# Minibinder mutations against an actinomycete phage tail assembly protein

The target is a phage tail assembly protein from Actinomycetes, possibly a single domain of it.

Target sequence: MPEKTPQDRKAKDGGHRFTVGGKTYTLPAISEDAAAQIPGGYMYDAAMKPDDDMAQLRLAFATLEAAKPSPAALTALKSLPAPQMLEVIGAWMGESSGSSD

Starting binder sequence: RRRFIRRLKRRIRRRFSPEDAREIERMIDRLARRGLDRHIRNIAIMEKAGADEFVLEYVRHLEARLA

Structure prediction before any mutation:
Amino acid sequence: MPEKTPQDRKAKDGGHRFTVGGKTYTLPAISEDAAAQIPGGYMYDAAMKPDDDMAQLRLAFATLEAAKPSPAALTALKSLPAPQMLEVIGAWMGESSGSSD
Amino acid sequence: RRRFIRRLKRRIRRRFSPEDAREIERMIDRLARRGLDRHIRNIAIMEKAGADEFVLEYVRHLEARLA
Repeated sequence: MPEKTPQDRKAKDGGHRFTVGGKTYTLPAISEDAAAQIPGGYMYDAAMKPDDDMAQLRLAFATLEAAKPSPAALTALKSLPAPQMLEVIGAWMGESSGSSD
Repeated sequence: RRRFIRRLKRRIRRRFSPEDAREIERMIDRLARRGLDRHIRNIAIMEKAGADEFVLEYVRHLEARLA
């Protein structure tokens, strides 16, 4: 009998839900392995230019890409006005960073 | 939000020297008080990625900009 190994027993326990047009979508939690694949230039630019909002946004978008959201969730997210889209991404990053453990 | 910050600080204390961890945690608290959560989230993703030097550089640049 397999014990509590997280790889195959709990498929989803940390995603972030958001709603567009009355439909609910989920952004998957980002794993440590996926976060390690974010190209280092995004982190470098964000770290060296904390007052550059575009560097911060580029890191947020690179993080989203690394998490590999479904095409439907990504399309729905992109359909939001920019401030709302960014709020969803920010909430997702906060939940994913704290909940993947 | 408070759970997120608590867990992040625990990971910071585990990975960094006590002196560096205090520096990073002090900045996290300043950012939280000012409502600058995007920077806290960036620190968290850099730590999750194992990019410890980027965390320290980011905190130092934030210190310079927020002072």

All structures and outcomes described here are computed predictions, with no measurement of binding behind them.

## The binder's third helix and the end of its fourth

In the first step, K48L is predicted to be tolerated, with no clear gain. Lysine in the binder's third helix hydrogen-bonds to the backbone of target I30 and S96. Leucine gives up these bonds but still rests against target I30, E32 and A35, so nonpolar contact may make up for the loss. The starting design remains the parent sequence.

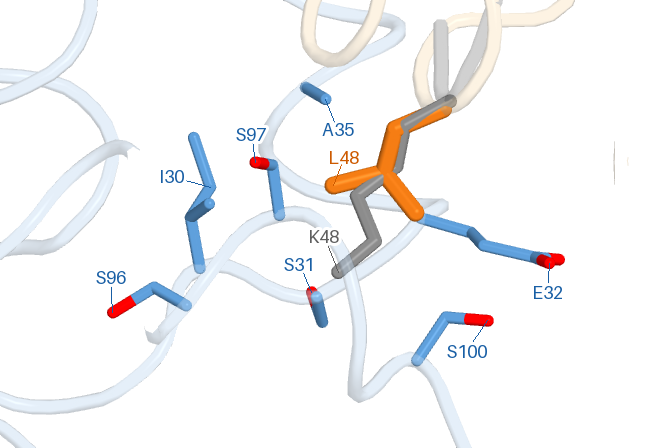
K48L near target I30, E32, A35 and S96, with the old side chain in gray, the new one in orange and target residues in blue. Dashes in these pictures mark polar contacts in a single prediction; the text goes by what most predictions agree on, which may be fewer bonds.

Together, N42Y, I45L and E57A are computed to be highly unfavorable, leaving no reliable binding mode. In the parent sequence, N42 hydrogen-bonds to target Q56, I45 nestles against target I30, L59 and T63, and E57 only grazes the target. A bulky ring at 42 or altered branching at 45 could spoil the fit, but the effects cannot be separated.

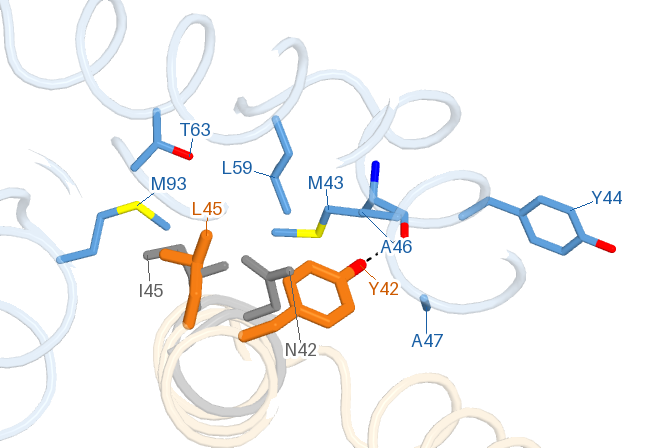
N42Y and I45L among target M43, A46, L59, T63 and M93.

R65M is predicted to stabilize the complex and enters the parent sequence. Arginine, near the end of the fourth helix, forms a salt bridge with target D51. Methionine stays beside D51 and also reaches target P50. Covering the nonpolar proline ring plausibly outweighs a charge pair that water can compete for.

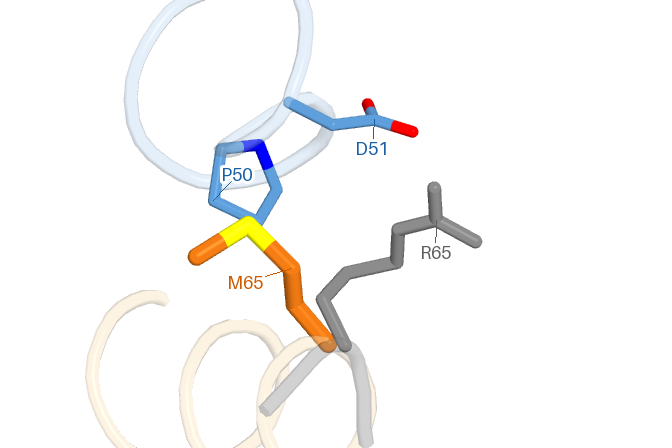
R65M beside target P50 and D51.

## Contacts around the target's C-terminal segment

The combination of F4Q, R11Y and K48R is predicted to be damaging and is dropped. In the first helix, F4 covers target G94, S97 and G98, whereas glutamine meets only G94, and tyrosine at 11 forfeits the salt bridge to target E32. Arginine at 48 keeps the backbone hydrogen bond to target I30 and trades the one to S96 for one to S99. The first-helix losses are plausible causes, though neither is isolated.

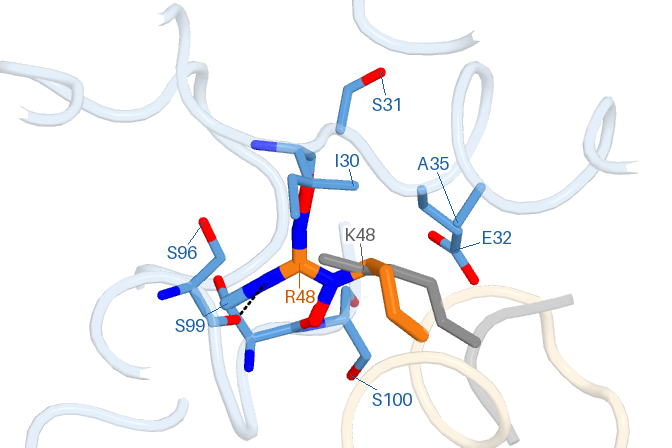
K48R with target I30, E32, S96 and S99.

N42W, I45D and H61W are predicted to destabilize the complex severely, and no dependable pose emerges. They remove the hydrogen bond from N42 to target Q56, put a charge where I45 meets target T63 and S97, and enlarge the side chain facing target M48 and P50. Either crowding or burial of a carboxylate could be responsible.

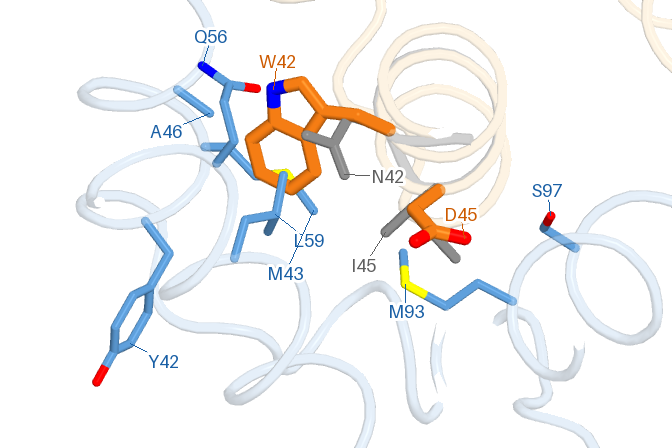
N42W and I45D near target M43, Q56, L59 and M93, with the variant laid onto the earlier design's pose.

A variant carrying R38N, R41T and H61L is also computed to be highly unfavorable, with its placement uncertain. R38 forms a salt bridge with target D53, while R41 lies along target G90, M93 and G94 and hydrogen-bonds to the G90 backbone. The shorter replacements probably cannot reach these partners, but the simultaneous change at 61 prevents a firm attribution.

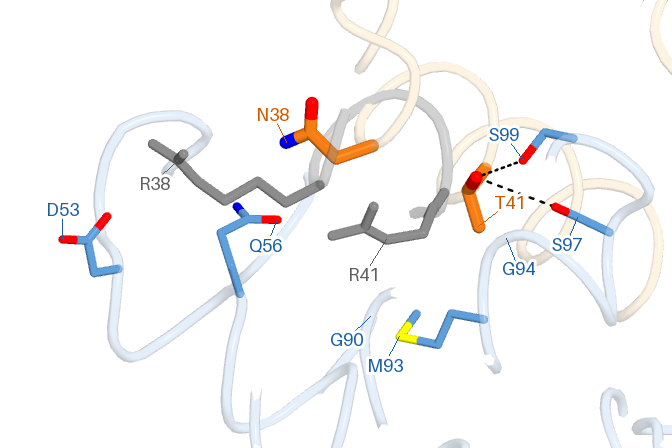
R38N and R41T near target D53, G90, M93 and G94.

## The target surface from A35 to P50

On its own, H61Q is predicted to be damaging. Histidine in the binder's fourth helix touches both target M48 and P50, and glutamine retains only P50. The flexible amide may cover this nonpolar patch less well than the ring, without gaining a hydrogen bond in return. H61 stays in the parent sequence.

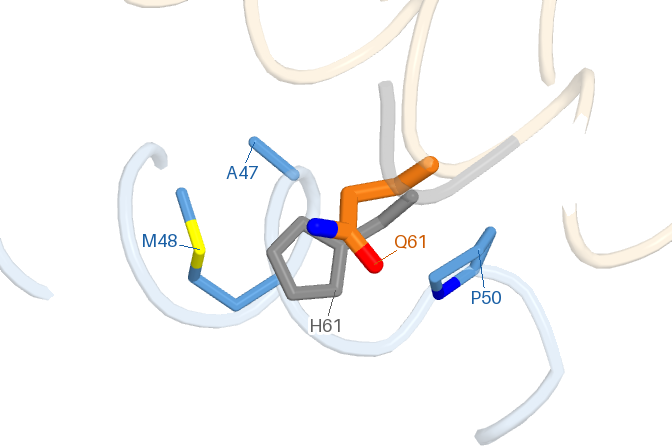
H61Q next to target A47, M48 and P50.

Combining F4Y, A49I and L62F is predicted to destabilize the complex strongly, and the binder finds no credible position. All three add bulk: F4 lies by target G94, A49 between target A35 and M43, and L62 on target P50. Crowding is a reasonable inference, although this step cannot locate it.

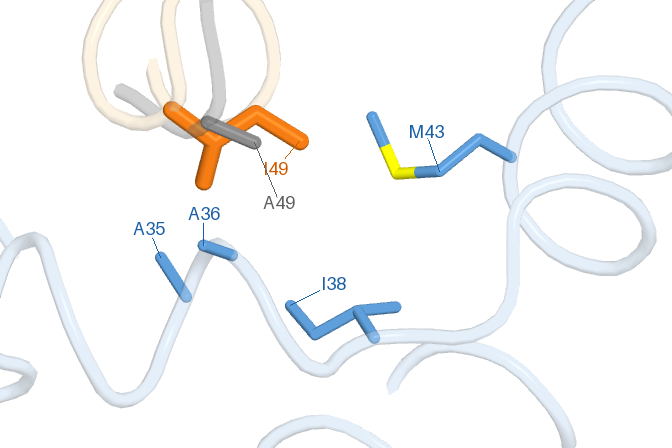
A49I among target A35, A36, I38 and M43.

R38M, A49L and F54V are likewise predicted to be very damaging, with no well-defined complex. The set removes the salt bridge to target D53, enlarges residue 49 and takes away the aromatic ring that meets target M43 and Y44. A larger residue at 49 is shared with the preceding step, which raises suspicion without settling the matter.

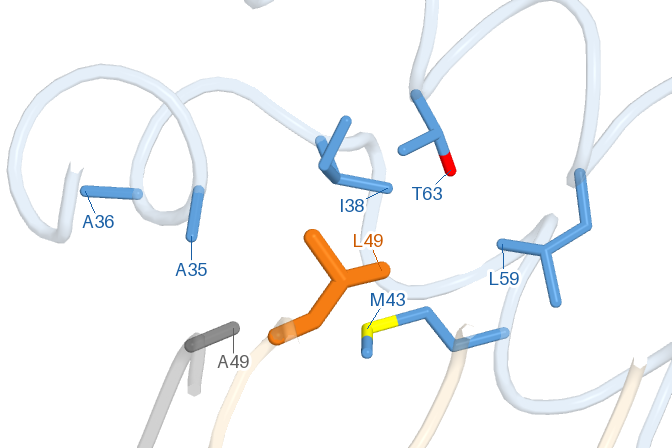
A49L with target A35, I38, M43 and L59.

The single mutation H39P is computed to be highly unfavorable and yields no trustworthy pose. H39 sits against target P50 and Q56. Proline lacks the backbone NH used in helical hydrogen bonding, so it may distort the binder's third helix as well as removing the histidine's contacts.

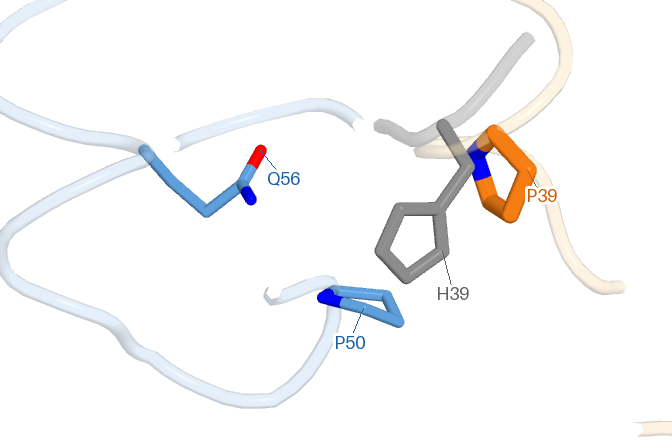
H39P near target P50 and Q56.

## The first helix and the central contacts

F4L is predicted to destabilize the complex and is not kept. Leucine touches target G94 but loses the phenylalanine's contacts with S97 and G98, and a new contact between binder I45 and target I30 does not compensate. Glycines leave the backbone exposed, and a flat ring probably covers such a surface better than a branched chain.

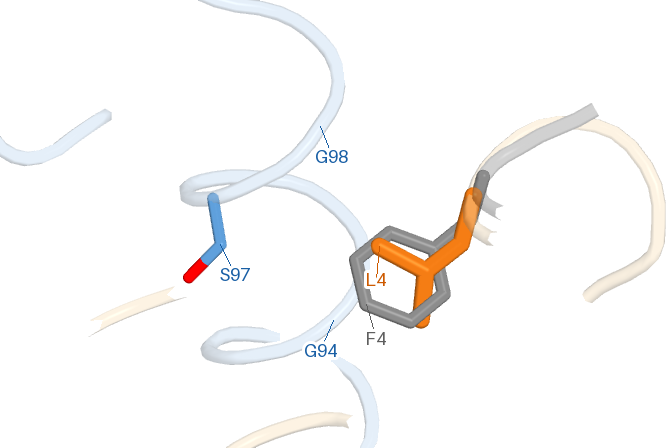
F4L against target G94, S97 and G98.

The set F4Y, N42Q and F54L is predicted to be strongly damaging. Tyrosine lies against target G94 and E95, and leucine still meets target M43 and Y44. Glutamine at 42, however, leaves target Q56 and L59 for A46 and A47. Binder R38 and H39 also lose their partners, while R41 gains a salt bridge to target E87. This suggests a shifted interface, perhaps driven by the longer amide, though N42Q is not tested alone.

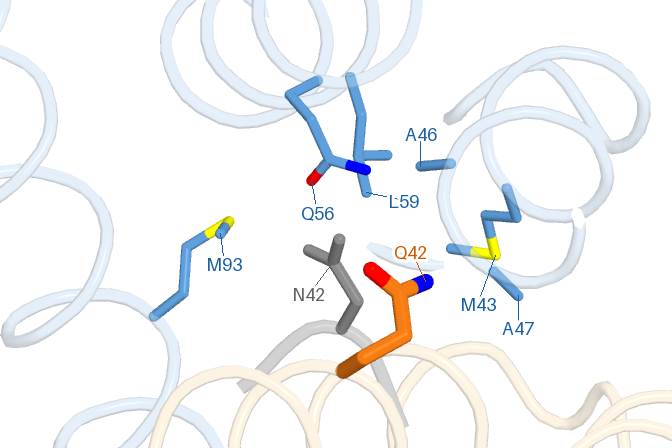
N42Q among target A46, A47, Q56 and L59.

K48L, now made in the parent sequence carrying M65, is predicted to be advantageous and is carried forward. Leucine again gives up the backbone hydrogen bonds, but here it adds target S31 and S97 to its contacts with I30, E32 and A35. Elsewhere, binder H39 gains a hydrogen bond to target Q56, R41 loses its bond to target G90, and F4 loses touch with target S97. Snugger packing may explain the gain, but the earlier neutral result suggests that it depends on context.

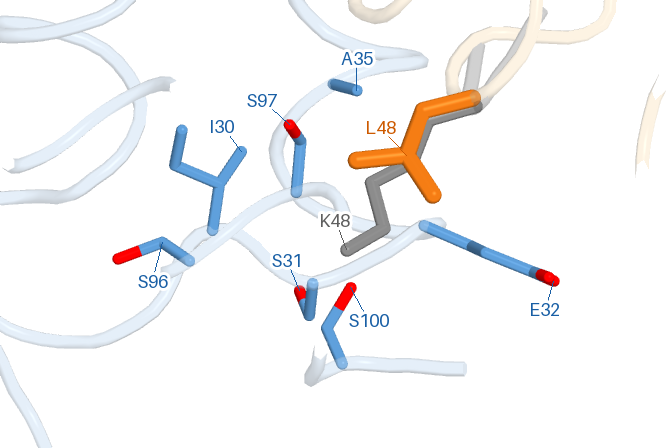
K48L with target I30, S31, E32, A35 and S97.

## The space between target A35 and M43

A49K is predicted to destabilize the complex severely, with no reliable arrangement of the two chains. The alanine methyl group fits between target A35 and M43. Lysine would bring both length and charge into what appears to be a tight, nonpolar site.

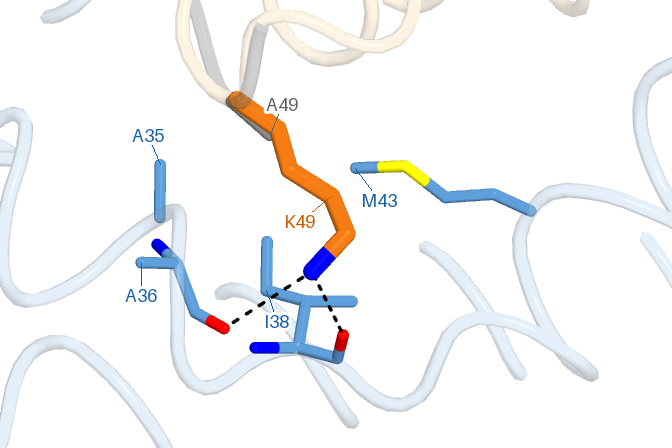
A49K near target A35, A36, I38 and M43.

A49V is computed to be highly unfavorable too, again without a settled pose. Valine is uncharged and only modestly larger than alanine, so limited room between target A35 and M43 is the simplest explanation. It would also fit the variants containing isoleucine, leucine or lysine here. A49 is retained.

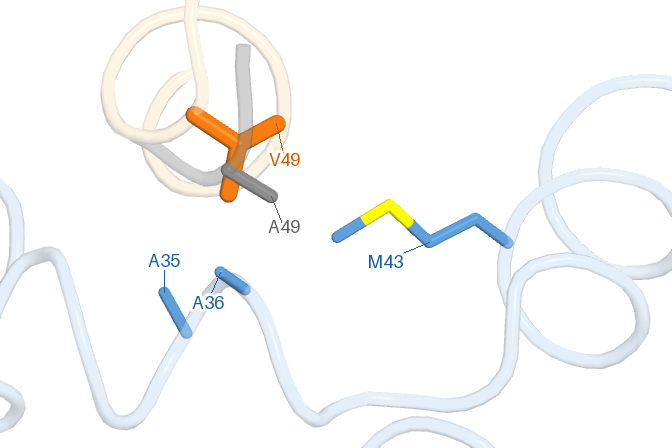
A49V beside target A35, A36 and M43.

## The fourth helix and the edges of the interface

Together, R1S, F4Y and H61T are predicted to stabilize the complex, and all three join the parent sequence. Residue 1 makes no steady contact in either form, and tyrosine keeps the contact with target G94. Threonine loses target M48 but stays on P50 and hydrogen-bonds to the A47 backbone, a bond that glutamine did not form. Binder R7 gains bonds to the backbone of target G94 and E95, and R41 regains its bond to target G90. These additions may account for the gain, but no single mutation can be credited.

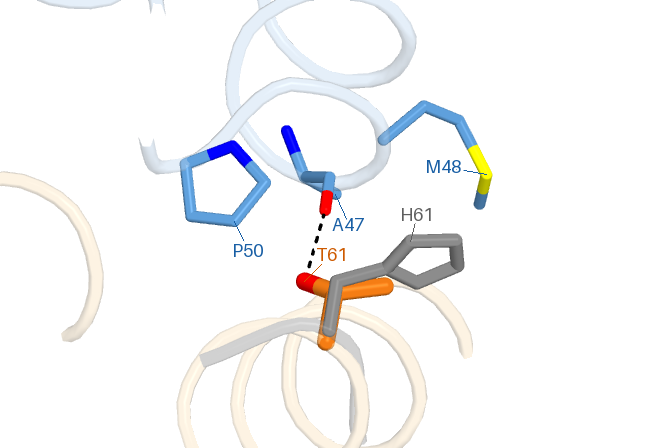
H61T with target A47, M48 and P50.

F54N is predicted to be tolerated but offers no clear advantage, so F54 stays. Asparagine keeps contact with target M43 and loses Y44. The aromatic ring therefore seems dispensable in this background, which hints that the earlier variants with valine or leucine here suffered mainly from their other mutations.

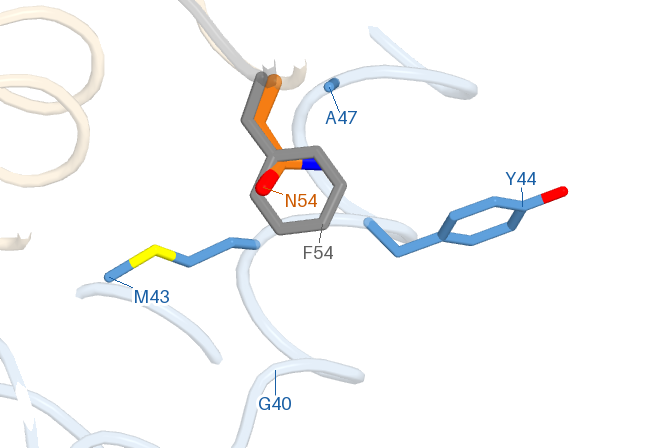
F54N near target M43 and Y44.

S1W, Y4D and A51V in combination are predicted to be very damaging and are discarded. Tryptophan reaches target G94, aspartate at 4 touches target G98 instead of G94, and loop residue 51 still only brushes target M43. Binder R7 loses its bonds to the backbone of target G94 and E95, although R11, R38 and T61 gain contacts. Rearrangement around the first helix is a possible cause, but the contacts do not fully explain so large a penalty.

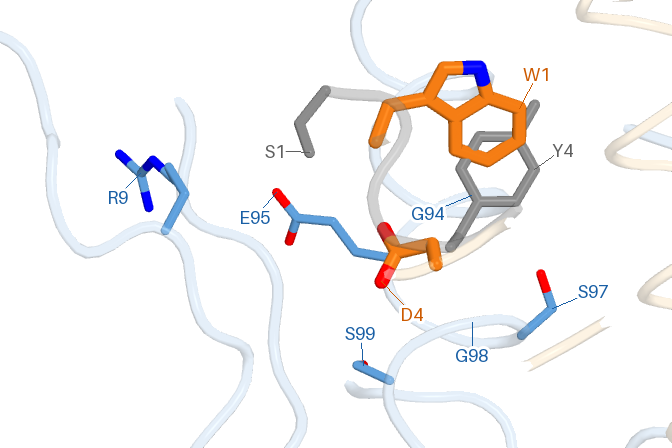
S1W and Y4D near target G94, E95, S97 and G98.

R38T is computed to be roughly neutral, leaving the parent sequence unchanged. Arginine here lies along target Q56 and L57, whereas threonine scarcely reaches Q56. Binder H39 also loses its hydrogen bond to Q56, and N42 loses its bond to that residue's backbone. The contacts do not show why these losses cost so little.

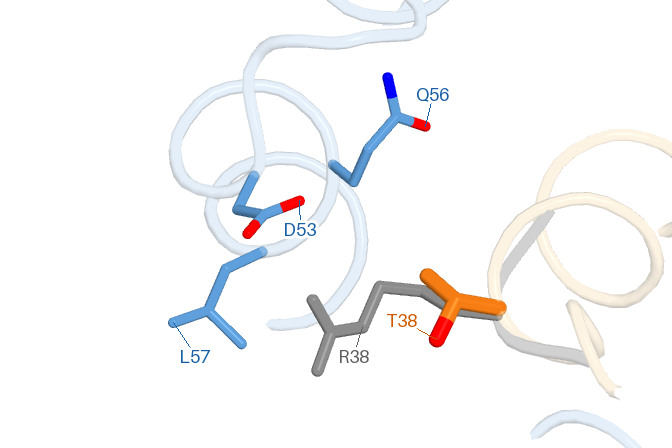
R38T near target D53, Q56 and L57.

## The resulting interface

The best design carries R1S, F4Y, K48L, H61T and R65M. It is predicted to be far more favorable than the starting design, and its interface is modelled with confidence.

Final binder sequence: SRRYIRRLKRRIRRRFSPEDAREIERMIDRLARRGLDRHIRNIAIMELAGADEFVLEYVRTLEAMLA

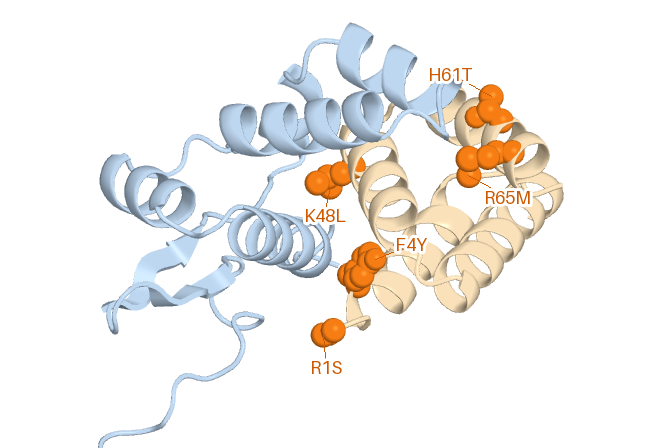
The whole final complex, with the target in pale blue, the binder in pale orange and side chains that differ from the start as orange spheres.

The predictions favor a close-fitting third helix in the binder, with alanine at 49 between target A35 and M43, nonpolar I45 and M46 nearby, and leucine at 48 against target I30 and A35. H39 and N42 supply polar partners for target Q56, and R41 reaches the G90 backbone. The evidence for keeping R41, N42 and I45 comes only from combined mutations, and M46 is never varied.

In the fourth helix, the favored arrangement surrounds target P50 with Y58, T61, L62 and M65, with threonine also bonding to the target A47 backbone. In the first helix, it pairs an aromatic residue at 4 with target G94, R7 with the neighboring backbone, and R11 with target E32. Binder positions 38 and 54 appear more permissive. The predictions argue against anything larger than alanine at 49, proline at 39, leucine at 4 and glutamine at 61 and, less certainly, against enlarging 42 or placing a charge at 45.